# Reading a nanobody interface on a DUF2218 protein

The target, a DUF2218 domain-containing protein from Actinomycetes: MLTAETQIPTDLASRYLTQLCRHATAVATAGHRFRPHAGGDTPIRDVHPSAEASDTSGVIRFGPWGRCTLEAAATTLTVRVEAVDQEKLSRIQDIITHDLHRFGGREHPTVTWPEPAAPGTGATT

The starting binder, a nanobody: QLQLVESGGGLVQAGGSMRLSCAASRNEVIISMGWHRQAPGKQRELVAKITVDITKYADSVKGRFTISRDNTKNTVYLQMNSLKVEDTAVYYCAAFSLANYADYWGQGTQVTVSS

The two are predicted to dock like this:
């Protein structure tokens, strides 16, 4: 399992935690089956996420991809991701980044993920 | 179902420029859109990706290629400048959908760079 963590400074940590978990539950209930893509890659497996949450802690499970653990403190939301490989790690990170941008409204929370130290990489964002 | 339509490929001389476009068939919420390419005998590789306003590029195209998204449309563009013979490949548009966490791919467009 590969792991990544972000700590997001915010006074709205519990709200974001709840919104992230609620959205994952909505995806699970949408019944999202799809046929394999014809564009030259292997078929994409169905993902049925699930979530469990309180005001201060939550877990989102992404089936075979991995999971996301959330902890809401007074001034910080901590998001920890565990995934089976780098591709799935990136997908879960992109979901969290997009959703926090979408839910963040006027606050526009900054999401920063730790990156591997490598010369000249990652500088474009 | 979400479909992606690429356009803009073709033949270009080395040092030239080309712009690829990719349009989604509906206004679905898309986490990220991007371009991958596959040269003959090679594996498909990420060229460029955009998530919200955050862009990512392969090292081999940095400074030469620019990805952008039209804020009023579900359309993403790849501006390719200073093209090299090594850029010859089939270019595939990809989208990662929020609605079902699934990847969607276009059929691909050929880009051929002649010396």

The site centred on a target helix carrying R91, D94, I95, T97, H98, D99, H101 and R102. Beside it lay helical H23 and V27, a long loop, and the strand residues F62 and W65. Numbering runs sequentially along each chain, without an antibody scheme.

At the start, the binder met the helix through I31 in CDR1 and through K49, T51, V52 and I54 in CDR2. Its CDR3 supplied F96, L98, Y101 and D103, with Y101 lying across a broad hydrophobic patch.

All the structures and outcomes here were predicted, and none was measured. Each round made substitutions in the template, meaning the best design so far, and was judged against it.

## The helix face from R91 to H101

Round 1 paired T51→V with A102→E, and predicted binding was essentially unchanged. Binder T51, in CDR2, had rested against target D94. Valine, similar in shape but without the hydroxyl, also reached T97 and H98 as the pose shifted. In CDR3, neither alanine nor glutamate at binder position 102 held a lasting contact. The wider footprint brought no evident benefit, so the starting design remained the template.

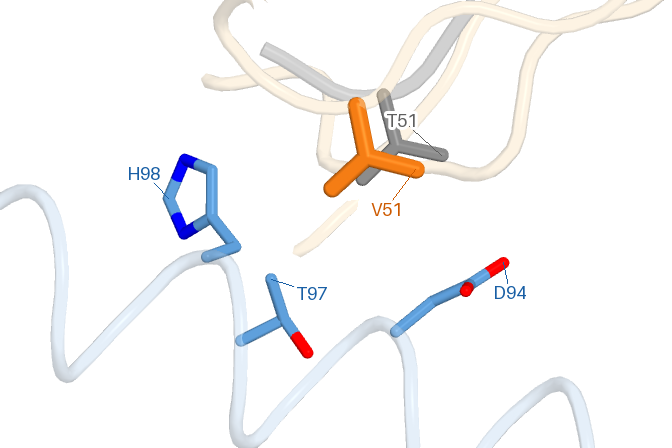
T51→V beside target D94, T97 and H98, with the old side chain in gray, the new one in orange and target residues in blue. Here and below, any dashes link polar atoms that lie close in one sampled model; the text goes by what most predictions agree on, which may be fewer bonds.

Round 2 combined K56→L and F96→D, giving a far poorer predicted binder. In CDR3, F96 had lain against target W65, R91 and I95, while K56 in CDR2 had no regular partner. The variant could not be placed reliably on the target. Putting a small charged group against a largely hydrophobic surface was the likelier cause, although the two substitutions were not separated.

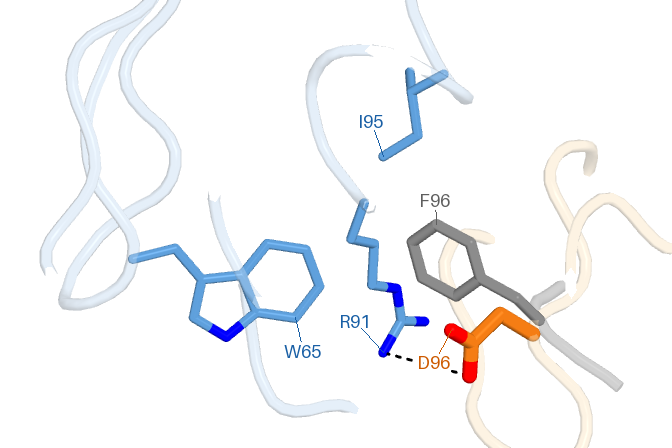
F96→D with target W65, R91 and I95.

With I31→T and Y104→E, round 3 came out behind in the prediction. Binder I31 had touched target D94, I95 and H98, and threonine gave up D94. The pose moved, taking binder V52 off target H98 and bringing binder L98 onto target I95. Position 104 in CDR3 had no stable contact before or after. A smaller, more polar residue at 31 may have covered the helix less well.

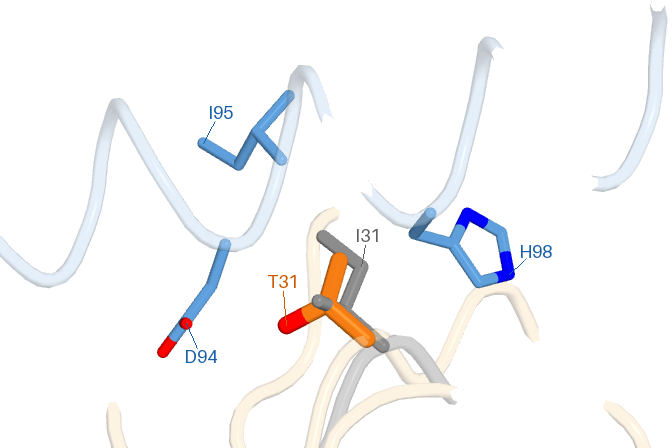
I31→T with target D94, I95 and H98.

Round 4 tried I31→P with T55→S, and predicted binding was greatly reduced. No trustworthy complex emerged. Binder T55, in CDR2, had made no consistent contact, so suspicion fell on position 31. Proline restricts the backbone and lacks an amide hydrogen, and it may have distorted CDR1 while removing isoleucine's fit against the helix.

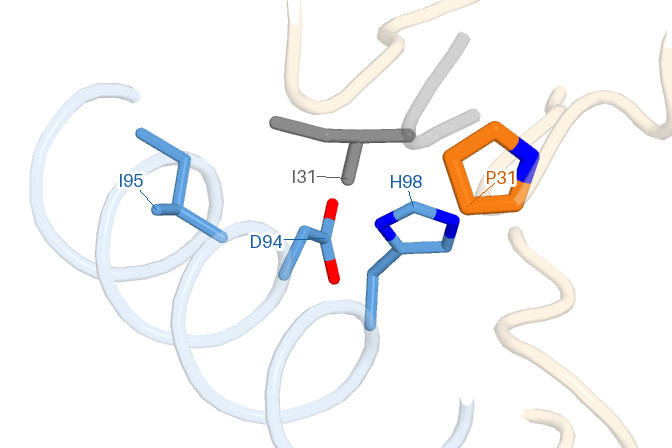
I31→P with target D94, I95 and H98.

The round 5 variant, V52→L with Y104→N, was predicted to bind much more weakly. Binder V52 had sat against target H98 and H101, whereas Y104 had no settled partner. The variant's position on the target was uncertain, leaving no new contacts to interpret. Leucine is also hydrophobic, but it is longer and branches farther out, so shape may have mattered beside those histidines.

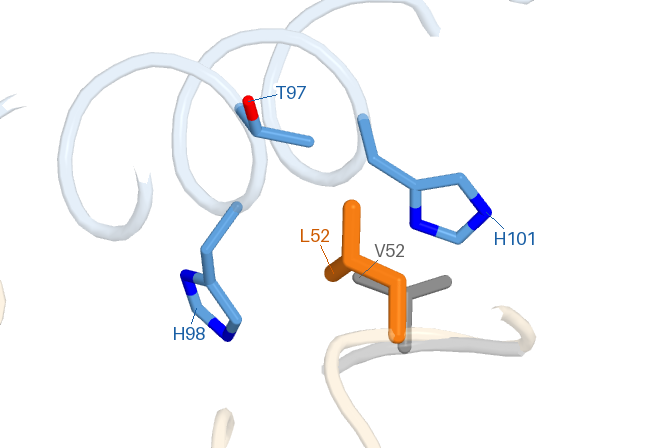
V52→L, laid onto the template's pose, with target T97, H98 and H101.

## H23, the helix and the neighbouring loop

Round 6 made the single substitution L98→E, and predicted binding was greatly improved. Leucine at this CDR3 position had simply leaned on target H23. Glutamate hydrogen-bonded to that histidine and formed a salt bridge with target R102. It also came near the negative charge of target D99, but the favourable pairings apparently outweighed that repulsion. This variant became the template.

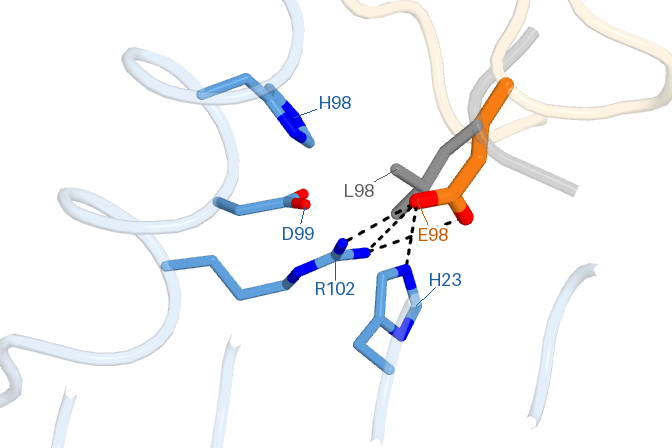
L98→E among target H23, H98, D99 and R102.

Round 7 brought I31→Q and S32→Y into CDR1, with a strongly negative predicted effect. Binder I31 had covered target D94, I95 and H98, while S32 only grazed D94. The variant found no dependable placement. Glutamine put a polar amide where a hydrocarbon had been, and tyrosine added bulk close to the helix; either could have been responsible.

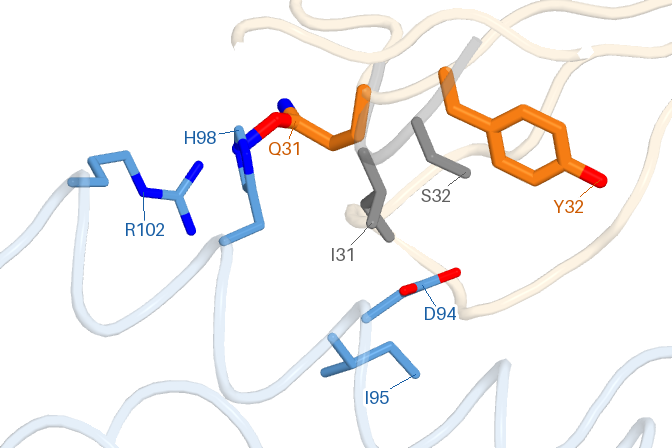
I31→Q and S32→Y with target D94, I95, H98 and R102.

In round 8, K56→D and F96→V produced a poorer predicted binder. Valine at binder position 96 kept target R91 but lost W65 and I95, and aspartate at 56 lost lysine's faint touch on target S90. The pose shifted, and binder E98 settled against target H23. As in round 2, the result suggested that position 96 benefited from a large hydrophobic side chain, though position 56 changed both times.

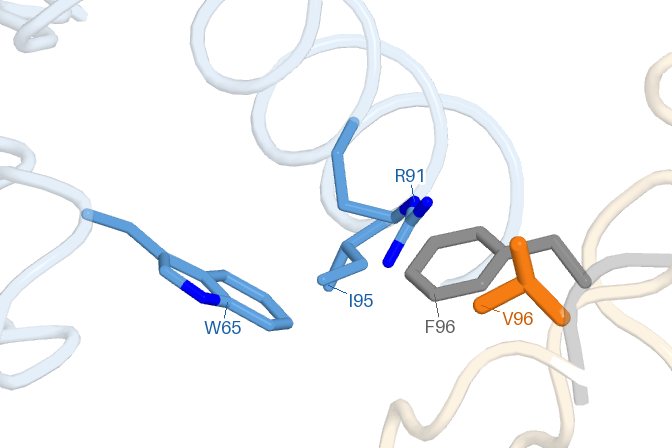
F96→V with target W65, R91 and I95.

Round 9, V52→N with N100→E, came out far behind in the prediction. Asparagine at binder position 52 still met target H98 and H101 in a shifted pose. In CDR3, N100 had rested on target H32, whereas glutamate merely brushed R35 and I44. The cost may have come from that looser contact, from added polarity at 52, or from both.

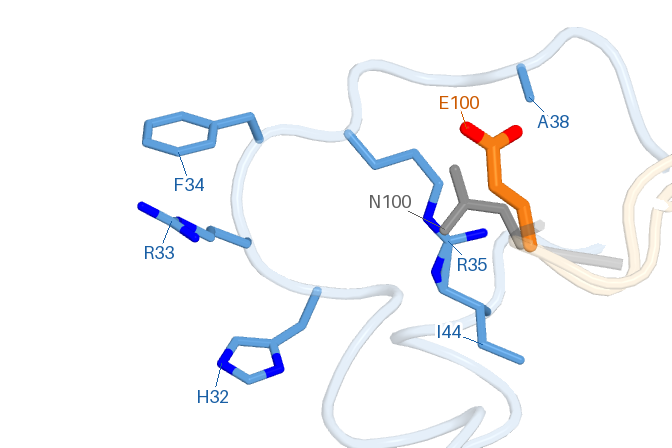
N100→E with target H32, R33, F34, R35, A38 and I44.

## CDR3 and the target's arginines

Round 10 introduced D53→T and D103→T, and the variant was predicted to bind more tightly. Binder D103 had formed a salt bridge with target R91 while sitting near the like charge of target E87. Threonine only skimmed R91, and the pose moved. Position 53 in CDR2 had no persistent contact in either form. Relief of repulsion might have offset the lost bridge, but the contacts did not clearly explain the gain. Both threonines entered the template.

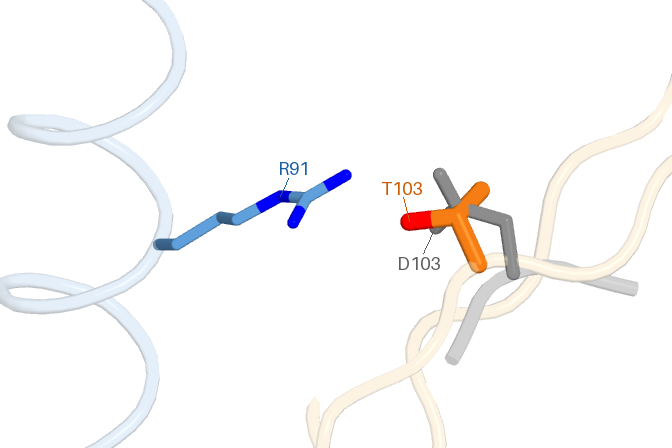
D103→T beside target R91.

For E98→R with Y104→D, in round 11, the predicted effect was negative. Arginine at binder position 98 formed a salt bridge with target D99, hydrogen-bonded to target H98 and touched V27. However, it lost glutamate's bond to H23 and faced R102 with a like charge. Binder T103 gained a hydrogen bond to target R91, and position 104 remained without a regular partner. This part of the target seemed to prefer an acid, although Y104→D could have contributed.

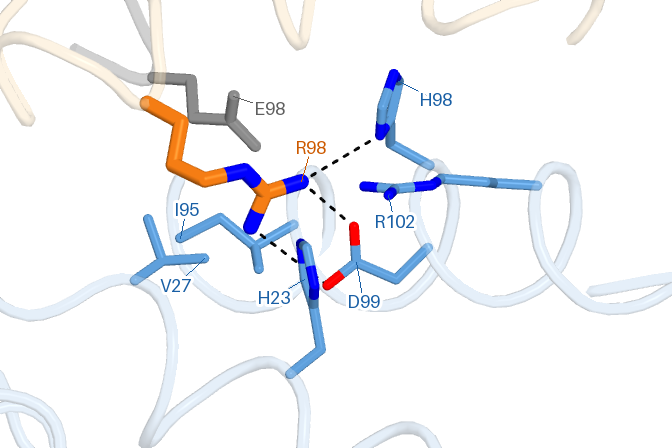
E98→R among target H23, V27, I95, H98, D99 and R102.

## CDR1 and CDR2 along the helix

Round 12 tested T51→V alone, and predicted binding stayed about the same. In this template, binder T51 hydrogen-bonded to target D94 and lay against D94 and T97. Valine gave up the bond but added contact with target H98. The exchange appeared roughly even, consistent with round 1, and the template kept threonine.

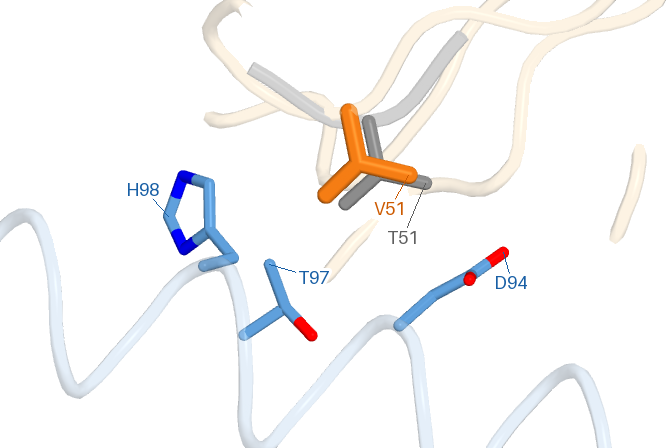
T51→V with target D94, T97 and H98.

Round 13 joined I30→F to K49→Y and came out ahead in the prediction. At binder position 49, tyrosine replaced lysine's salt bridge to target D94 with a hydrogen bond. Position 30 in CDR1 only grazed target H98, before and after.

As the pose shifted, binder T53 met target T97, binder F96 met target D46, and binder E98 gained a backbone hydrogen bond with target H23. Meanwhile, binder S32 and T51 lost their hydrogen bonds to D94, and T51 left T97. The benefit may have come from this overall reseating, and neither substitution could be credited alone. Both were carried forward.

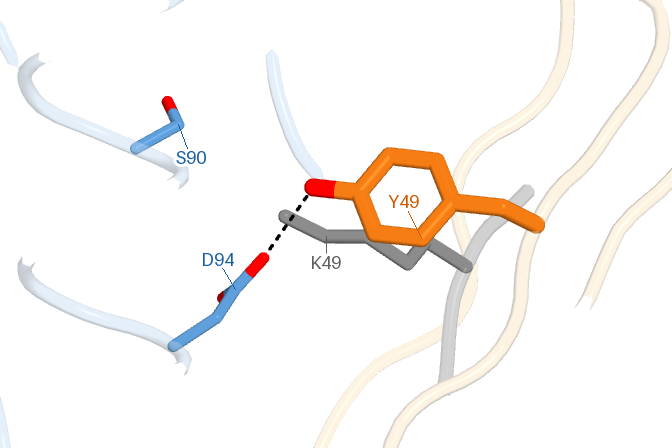
K49→Y with target S90 and D94.

Round 14 made T55→V, with an essentially neutral predicted effect. Neither side chain at this CDR2 position held a lasting contact with the target, which probably explained why exchanging a hydroxyl for a methyl mattered so little. The template stayed as it was.

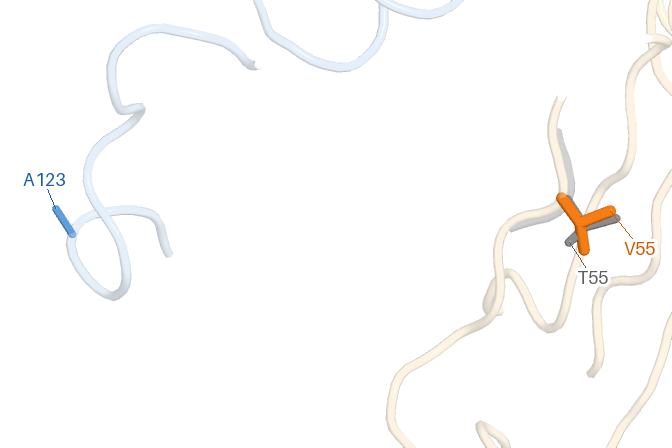
T55→V with target A123.

After F30→K and V52→T in round 15, predicted binding was sharply reduced. Binder F30 had lightly touched target H98, and V52 had rested against target H101. The variant could not be positioned with confidence. Threonine nearly matches valine in shape, so its polarity may have been unwelcome, while lysine added a charge to CDR1. Their effects could not be told apart.

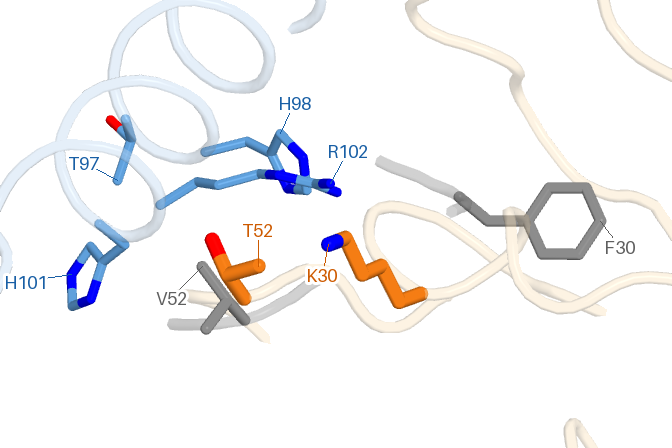
V52→T and F30→K, laid onto the template's pose, with target T97, H98, H101 and R102.

## Between target H23 and R102

In round 16, E98→Y gave a much poorer predicted binder. The template's glutamate had hydrogen-bonded with target H23 and H98 and formed a salt bridge with R102. Tyrosine still touched those residues and hydrogen-bonded to target D99 and R102, but offered no negative charge. The pose shifted, bringing binder F96 onto target W65, while binder Y49, V52 and T53 lost their respective links to D94, H101 and T97. The bulky ring plausibly cost both the charge pairing and the seating of CDR2.

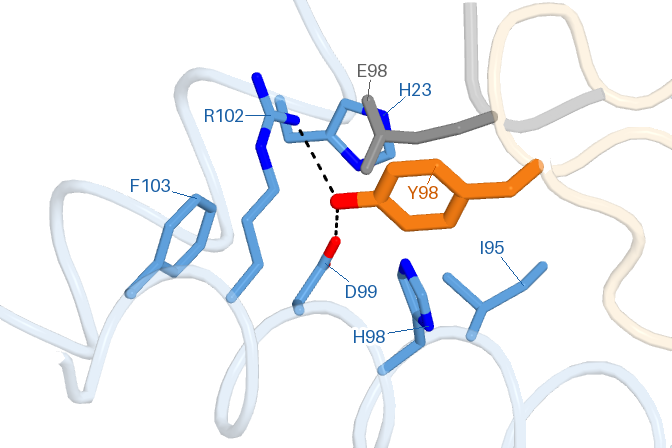
E98→Y among target H23, I95, H98, D99, R102 and F103.

Round 17 made E98→T, and the variant was predicted to bind far more weakly. No reliable arrangement of the complex was found. Short and uncharged, threonine could not reproduce the salt bridge to target R102 and probably lacked the reach to engage the nearby histidines as glutamate had. The template kept E98.

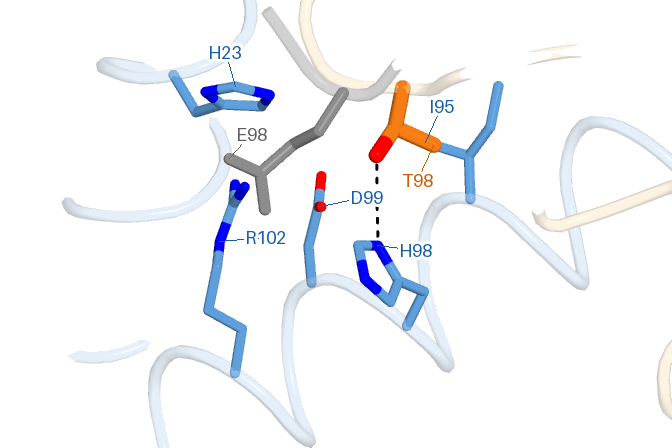
E98→T among target H23, I95, H98, D99 and R102.

## The interface as a whole

The best design overall was the template from round 13: QLQLVESGGGLVQAGGSMRLSCAASRNEVFISMGWHRQAPGKQRELVAYITVTITKYADSVKGRFTISRDNTKNTVYLQMNSLKVEDTAVYYCAAFSEANYATYWGQGTQVTVSS

It carried I30→F, K49→Y, D53→T, L98→E and D103→T. It was a far better predicted binder than the start, and its interface was modelled with confidence.

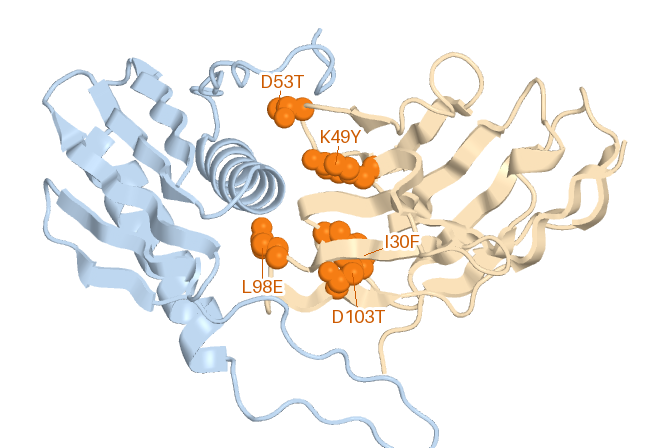
The final complex, with the target in pale blue, the binder in pale orange and side chains that differ from the start as orange spheres.

So what did this target want? Most clearly, the predictions favoured glutamate at binder position 98, reaching target H23, H98 and R102. Leucine, tyrosine and threonine were each far behind it in direct comparisons, and a variant with arginine also trailed.

Along the helix, the predictions favoured hydrophobic binder residues of particular shapes: isoleucine at 31, compact valine at 52 and aromatic phenylalanine at 96. That lesson was less certain, since every replacement there came with a second substitution. Binder Y101, never varied, covered target V27, V47, P49, F62 and I95, while its CDR3 neighbours lay along the target loop and hydrogen-bonded with R45 and D46.

Binder F30 with Y49, and T53 with T103, were favoured as pairs. Each pair gave up a salt bridge, so charge pairing alone was a poor guide. Positions 51 and 55 accepted either threonine or valine. The predictions argued against proline or polar residues at 31, longer or more polar ones at 52, small or charged ones at 96, and giving up the glutamate at 98.